The target is a DUF7683 domain-containing protein from Flavobacterium.

Target sequence: MIVREIAIYQKEGDKYIKSFEIDLSAEKLINILNVDTDKDPNVYMVYAINKAQFLQLQKLIPNLKEINFENVELFYECFQTK

Starting minibinder: GAENESPEQQKLRHKIMREIYKQFAEIKKEIKENPTEEAYEAYDELYELGYQVFELKADPDNYEEALEILLSN

Computed backbone of the complex, before any changes:
């Protein structure tokens, strides 16, 4: 089972804040995260999320609506679970 | 978050995530500054390593091995 997740870190000091699962398809993520589909067609790798991408994701993910982008670093991660 | 992860395993997964990102950022910068055939080959190899790490991450017991592989790159 594939789990797709956004991880939130403090912008200074690399301190972990929290993470949460997201329910977006690989197709949607490819378009938003500018994925190199020749290399990562299923979006299994890690991606930093810039402000433009955050604004797009914010429209699709309620958990992001409370986040002040200027105070955090956001990453997309994918992993398998049993 | 992943079920069946201990707090220590979760910290390892986050270290793995940050290390993968760091290595990709470094090679993308190298390609931008010096777009050699060797740099593009290293980029492709990092994706292969990333997939190996992704497969290892299916089991939290493998997180230490996955991080060691990355740090050895």

All structures and binding effects here are computed rather than measured, and they may be mistaken.

## Mutant 1

The binder takes Gln10Glu + Phe24Ile + Gly50Leu. In the parent, our starting design, Gln10 grazes target Tyr16, Gly50 grazes target Met45, and Phe24 has no lasting contact. Which should bind more strongly, mutant or parent?

Prediction: The parent, by far. Leu50 meets Met45, but Glu10 and Ile24 hold nothing and the binder shifts. Added bulk at 50 may displace it, though no change is tested alone.

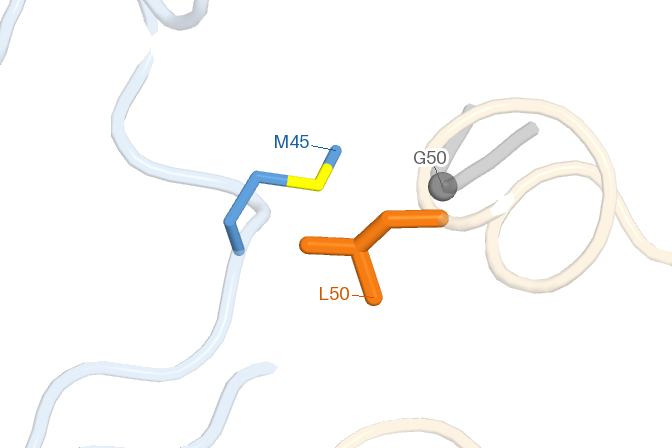
Gly50Leu beside target Met45, with the old side chain gray, the new one orange and target residues blue. These views use one predicted model apiece and draw its polar contacts as dashes; the text goes by what most predictions agree on, which may be fewer bonds.

## Mutant 2

Met17, on the binder's first helix, lies against target Tyr9, Val46, Phe75 and Glu77. What affinity change is expected for Met17Ala?

Prediction: An increase. Alanine retains only Val46 and Glu77, so the contacts do not explain the gain; perhaps methionine fits awkwardly here. This mutant becomes the parent.

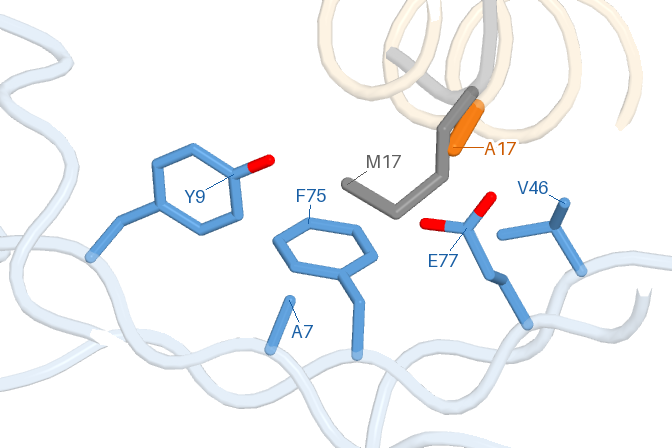
Met17Ala with target Tyr9, Val46, Phe75 and Glu77.

## Mutant 3

Say we engineer Tyr47Leu into the binder's second helix, where the tyrosine rests on target Lys39 and Met45. Gain, loss, or no real change?

Prediction: Loss. Leucine keeps Lys39 but lets go of Met45. The longer, flat ring probably spans this target loop better.

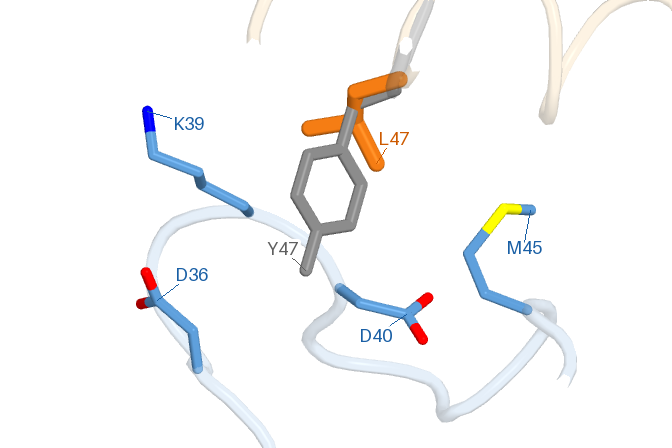
Tyr47Leu near target Lys39 and Met45.

## Mutant 4

Next comes Asn4Leu + Arg13Leu + Gly50Ile. Binder Arg13 forms salt bridges with target Glu5 and Glu77 and touches Phe79, while Asn4 and Gly50 just brush target Lys82 and Met45. Would this set mature affinity?

Prediction: No, it erodes affinity severely. Leu13 keeps only Phe79, Leu4 holds nothing, and Ile50 meets Met45. Lost charge pairing or crowding at 50 could each contribute.

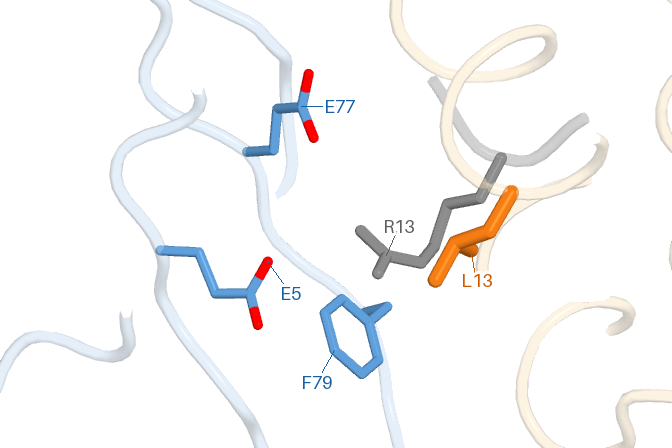
Arg13Leu with target Glu5, Glu77 and Phe79.

## Mutant 5

Phe54, on the binder's second helix, nestles among target Ile2, Tyr44, Cys78, Phe79 and Gln80. Should we expect Phe54Leu to boost binding?

Prediction: No, expect a steep decline. Leucine loses Ile2 and Cys78. It is still hydrophobic, so this site seems to need the shape and reach of a ring.

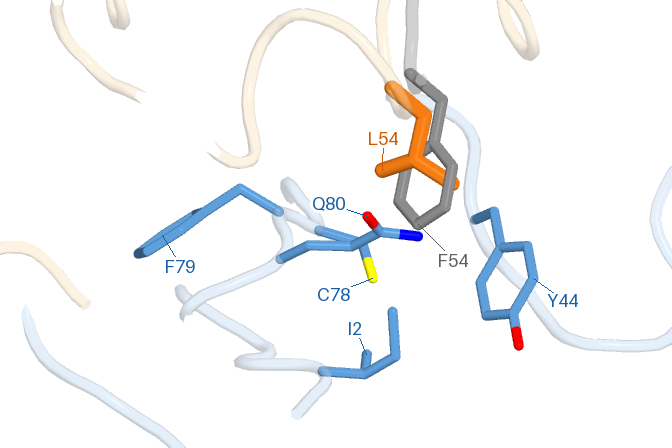
Phe54Leu among target Ile2, Tyr44, Cys78, Phe79 and Gln80.

## Mutant 6

Phe54Lys puts a flexible, charged chain into that same largely nonpolar site. Is it tolerated without loss of affinity?

Prediction: No, affinity is lost. Lysine lies along target Tyr44 and Cys78 and hydrogen-bonds to Gln80, but misses Ile2 and Phe79. The new bond may soften the loss of the ring without making up for it.

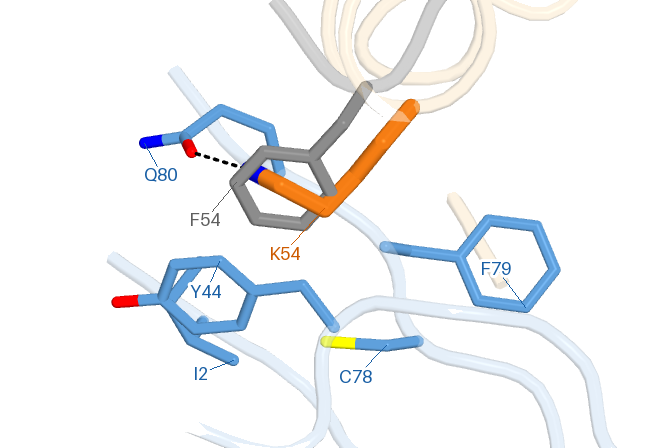
Phe54Lys among target Ile2, Tyr44, Cys78, Phe79 and Gln80.

## Mutant 7

Binder Tyr43, on the second helix, only skims target Asp36. How does Tyr43Leu rank against the parent?

Prediction: They look equivalent. Leucine makes no lasting target contact, and there was apparently little to lose. The parent keeps Tyr43.

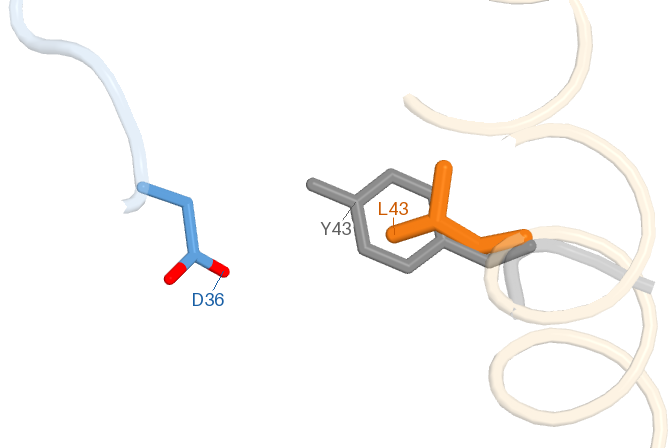
Tyr43Leu near target Asp36.

## Mutant 8

Binder Ala17 touches target Val46 and Glu77. What should Ala17Gln do to affinity?

Prediction: Nothing to speak of. Glutamine keeps both partners, while binder Arg13 loses its salt bridges to target Glu5 and Glu77 at no evident net cost. Small size alone therefore seems not to explain alanine's advantage over methionine. Ala17 stays.

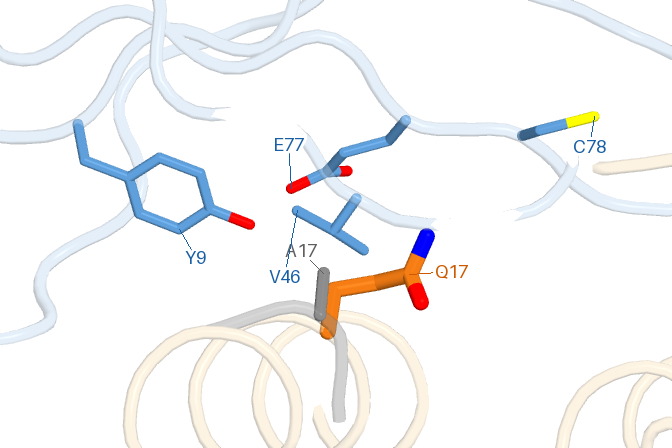
Ala17Gln with target Val46 and Glu77.

## Mutant 9

Suppose we build Tyr43Trp + Tyr51Val + Phe54Tyr, all on the second helix. Binder Tyr51 hydrogen-bonds to target Asp40 and the Lys39 backbone, and leans on Tyr44 and Met45. Tyr43 skims target Asp36, and Phe54 fills the site by Ile2 and Phe79. Does binding gain, lose or hold?

Prediction: It loses heavily. Trp43 finds no partner, Tyr54 keeps most of phenylalanine's contacts, and Val51 scarcely reaches Met45. The short valine is a plausible cause, but the added hydroxyl at 54 may also matter.

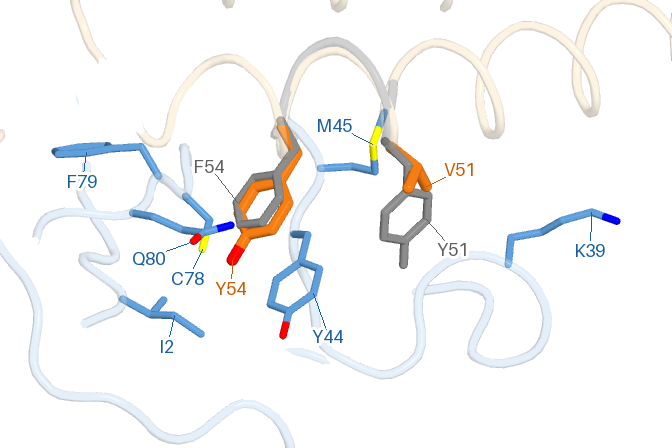
Phe54Tyr and Tyr51Val with target Lys39, Tyr44, Met45 and Phe79.

## Mutant 10

Now take Gln10Trp + Ala17Val + Tyr51Lys. Binder Gln10 brushes target Tyr16 and Ser19, Ala17 touches Val46 and Glu77, and Tyr51 holds the loop running from Lys39 to Met45. Is this an affinity-maturing combination?

Prediction: No, affinity falls sharply. Trp10 settles on Tyr16 and Val17 trades Val46 for Phe75, while Lys51 merely grazes Met45. Lost packing at 51 is again a suspect, though not isolated.

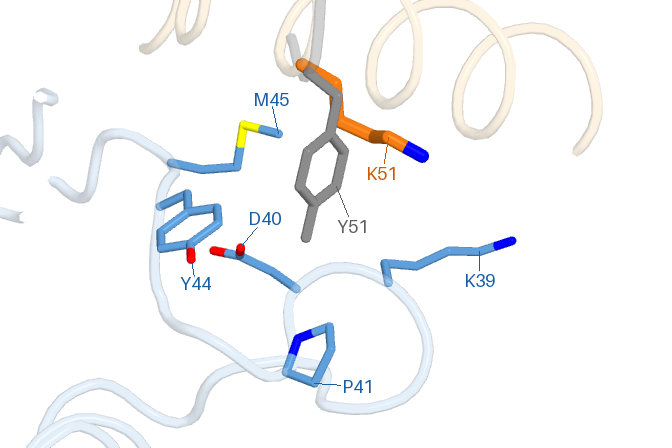
Tyr51Lys with target Lys39, Asp40, Tyr44 and Met45.

## Mutant 11

Ala2, in the binder's opening loop, touches target Phe79. Is a boost likely from Ala2Val?

Prediction: No, expect no change. Valine meets the same ring, and extra hydrophobic bulk on a probably mobile tail seems to add little. The parent stands.

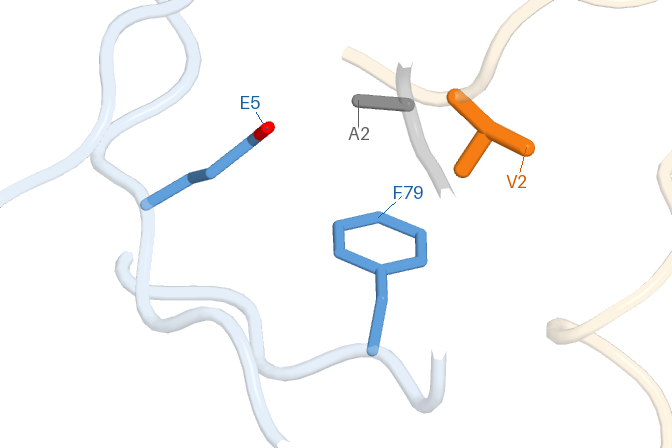
Ala2Val beside target Phe79.

## Mutant 12

Arg18, on the binder's first helix, forms salt bridges with target Asp14 and Glu73 and lies against Tyr9 and Phe75. Can the binder take Arg18Asn without losing affinity?

Prediction: No, affinity drops. Asparagine makes only glancing contact with Glu73 and Phe75. Short and neutral, it presumably replaces neither arginine's charge nor its reach.

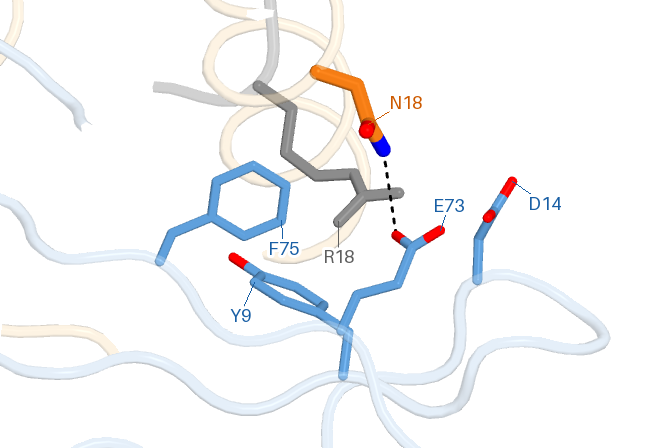
Arg18Asn with target Tyr9, Asp14, Glu73 and Phe75.

## Mutant 13

Phe54Ala removes the binder's ring from among target Ile2, Tyr44, Cys78, Phe79 and Gln80. Which ranks as the stronger binder, mutant or parent?

Prediction: The parent. Alanine hardly reaches Tyr44, and the binder shifts, again suggesting that the ring anchors it. The contacts do not explain why alanine costs less than leucine.

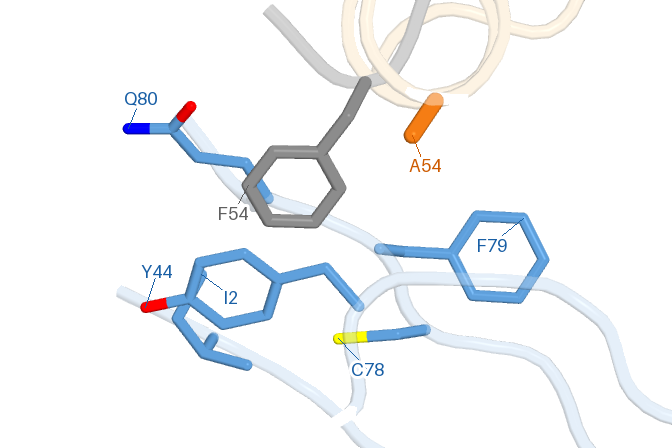
Phe54Ala among target Ile2, Tyr44, Cys78, Phe79 and Gln80.

## Mutant 14

His14, on the binder's first helix, contacts target Tyr9 and Tyr16. Which way is affinity expected to move with His14Phe?

Prediction: Up. Phenylalanine keeps Tyr9 and exchanges Tyr16 for Asp14, Glu73 and Phe75. A nonpolar side chain probably suits the target's Tyr9 and Phe75 rings better than polar histidine does. This mutant is the new parent.

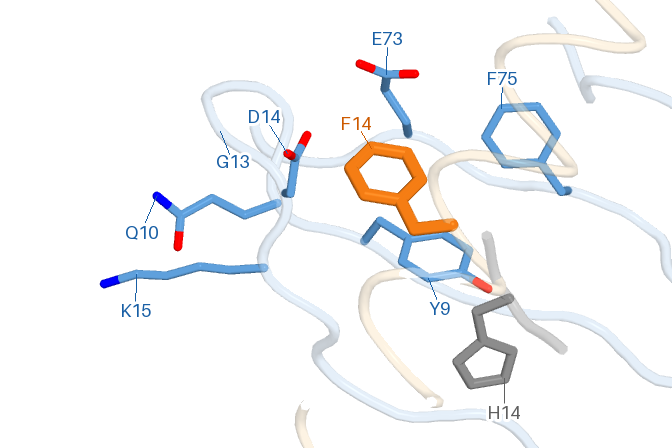
His14Phe with target Tyr9, Asp14, Glu73 and Phe75.

## Mutant 15

Say we introduce Arg13Ala + Tyr51Val + Lys57Phe. Binder Arg13 pairs with target Glu5 and Glu77, hydrogen-bonds to Ser19 and touches Phe79. Tyr51 bonds to target Lys39 and Asp40 and rests on Tyr44, and Lys57 lies against target Phe79. Gain, loss, or neither?

Prediction: A large loss. The mutant cannot be placed reliably on the target, so its contacts are unknown. Weakening the hold of both helices at once may be too much.

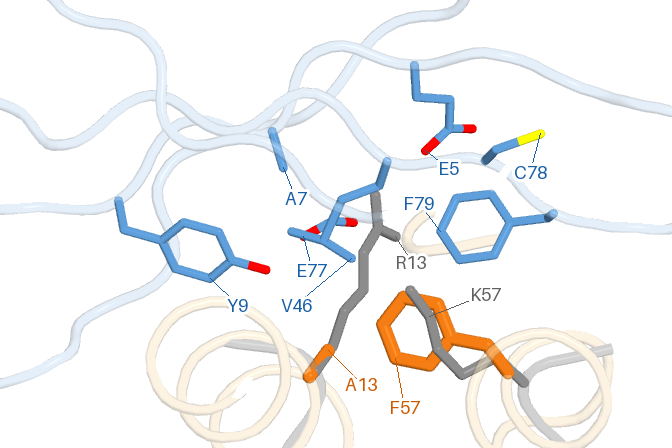
Arg13Ala and Lys57Phe with target Glu5, Glu77 and Phe79.

## Mutant 16

Consider Phe14Leu + Tyr21Val + Tyr51Met. Binder Phe14 touches target Tyr9, Asp14, Glu73 and Phe75, and Tyr21, also on the first helix, touches target Ala48. Tyr51 has its Tyr44 contact and its hydrogen bonds to Lys39 and Asp40. Would these changes count as affinity maturation?

Prediction: Yes, affinity improves. Leu14 keeps all its partners but Glu73, and Val21 meets target Val46, Tyr47, Ala48 and Phe75. Met51 gives up the hydrogen bonds but lies against Tyr44 and Met45, which valine and lysine did not manage. Closer nonpolar packing may explain the gain, though no single change can be credited. All three pass into the parent.

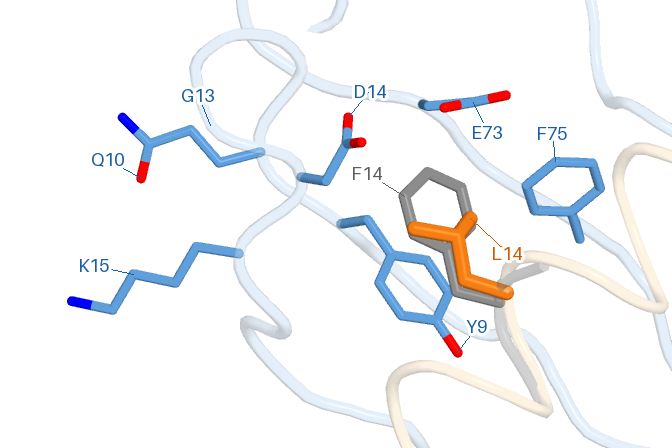
Phe14Leu with target Tyr9, Asp14, Glu73 and Phe75.

## Mutant 17

Lys57, on the binder's second helix, forms a salt bridge with target Glu77 and rests on Phe79. Should we look for a boost from Lys57Met?

Prediction: No, binding stays about level. Methionine keeps Phe79 and loses the salt bridge, suggesting that this charge pair adds little overall. Lys57 stays.

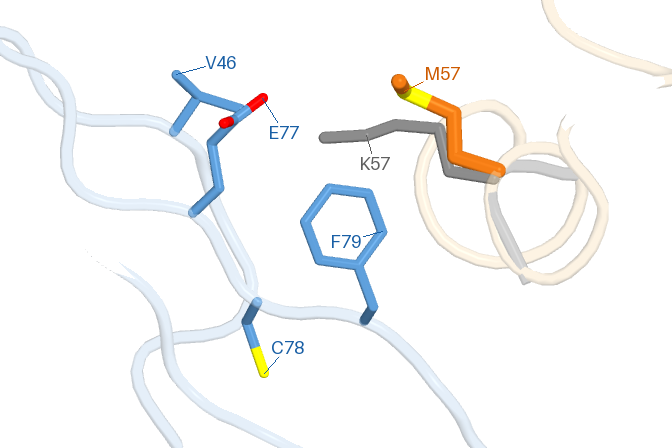
Lys57Met with target Glu77 and Phe79.

## What the predictions favor

The best design is mutant 16, which differs from the start by His14Leu + Met17Ala + Tyr21Val + Tyr51Met. It is predicted to bind far more strongly than the start, with a confidently modelled interface.

Final sequence: GAENESPEQQKLRLKIAREIVKQFAEIKKEIKENPTEEAYEAYDELYELGMQVFELKADPDNYEEALEILLSN

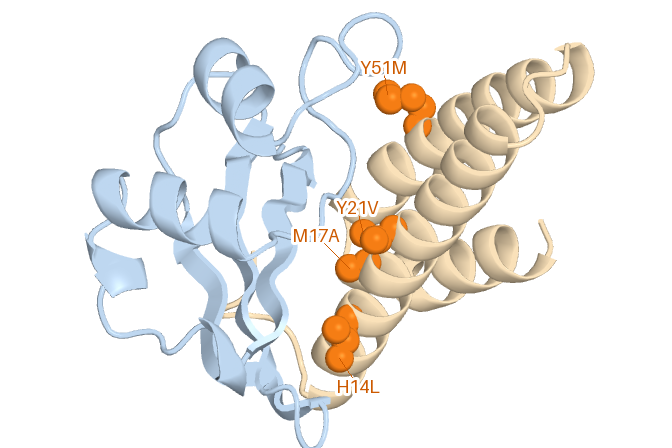
The final complex, with the target pale blue, the binder pale orange and the side chains that differ from the start as orange spheres.

On the binder's first helix, the predictions favor a hydrophobic residue at 14 against target Tyr9 and Phe75, alanine or glutamine rather than methionine at 17, and a long, positive arginine at 18 for target Asp14 and Glu73. Valine at 21 fits beside target Val46 and Ala48, though it is only tested alongside other changes.

On the second helix, they favor phenylalanine at 54, where leucine, lysine and alanine all fall short, and tyrosine over leucine at 47, across target Lys39 and Met45. Position 51 appears to need a large, uncharged side chain that reaches target Tyr44, such as methionine or tyrosine. Binder positions 2, 43 and 57 each accept the one substitution tried alone.

Beyond shortening Arg18 or removing the rings at 47 and 54, the changes to avoid are bulk at Gly50, valine or lysine at 51, and replacing Arg13, which faces target Glu5 and Glu77. These last warnings are less certain, since each comes only from mutants with several changes.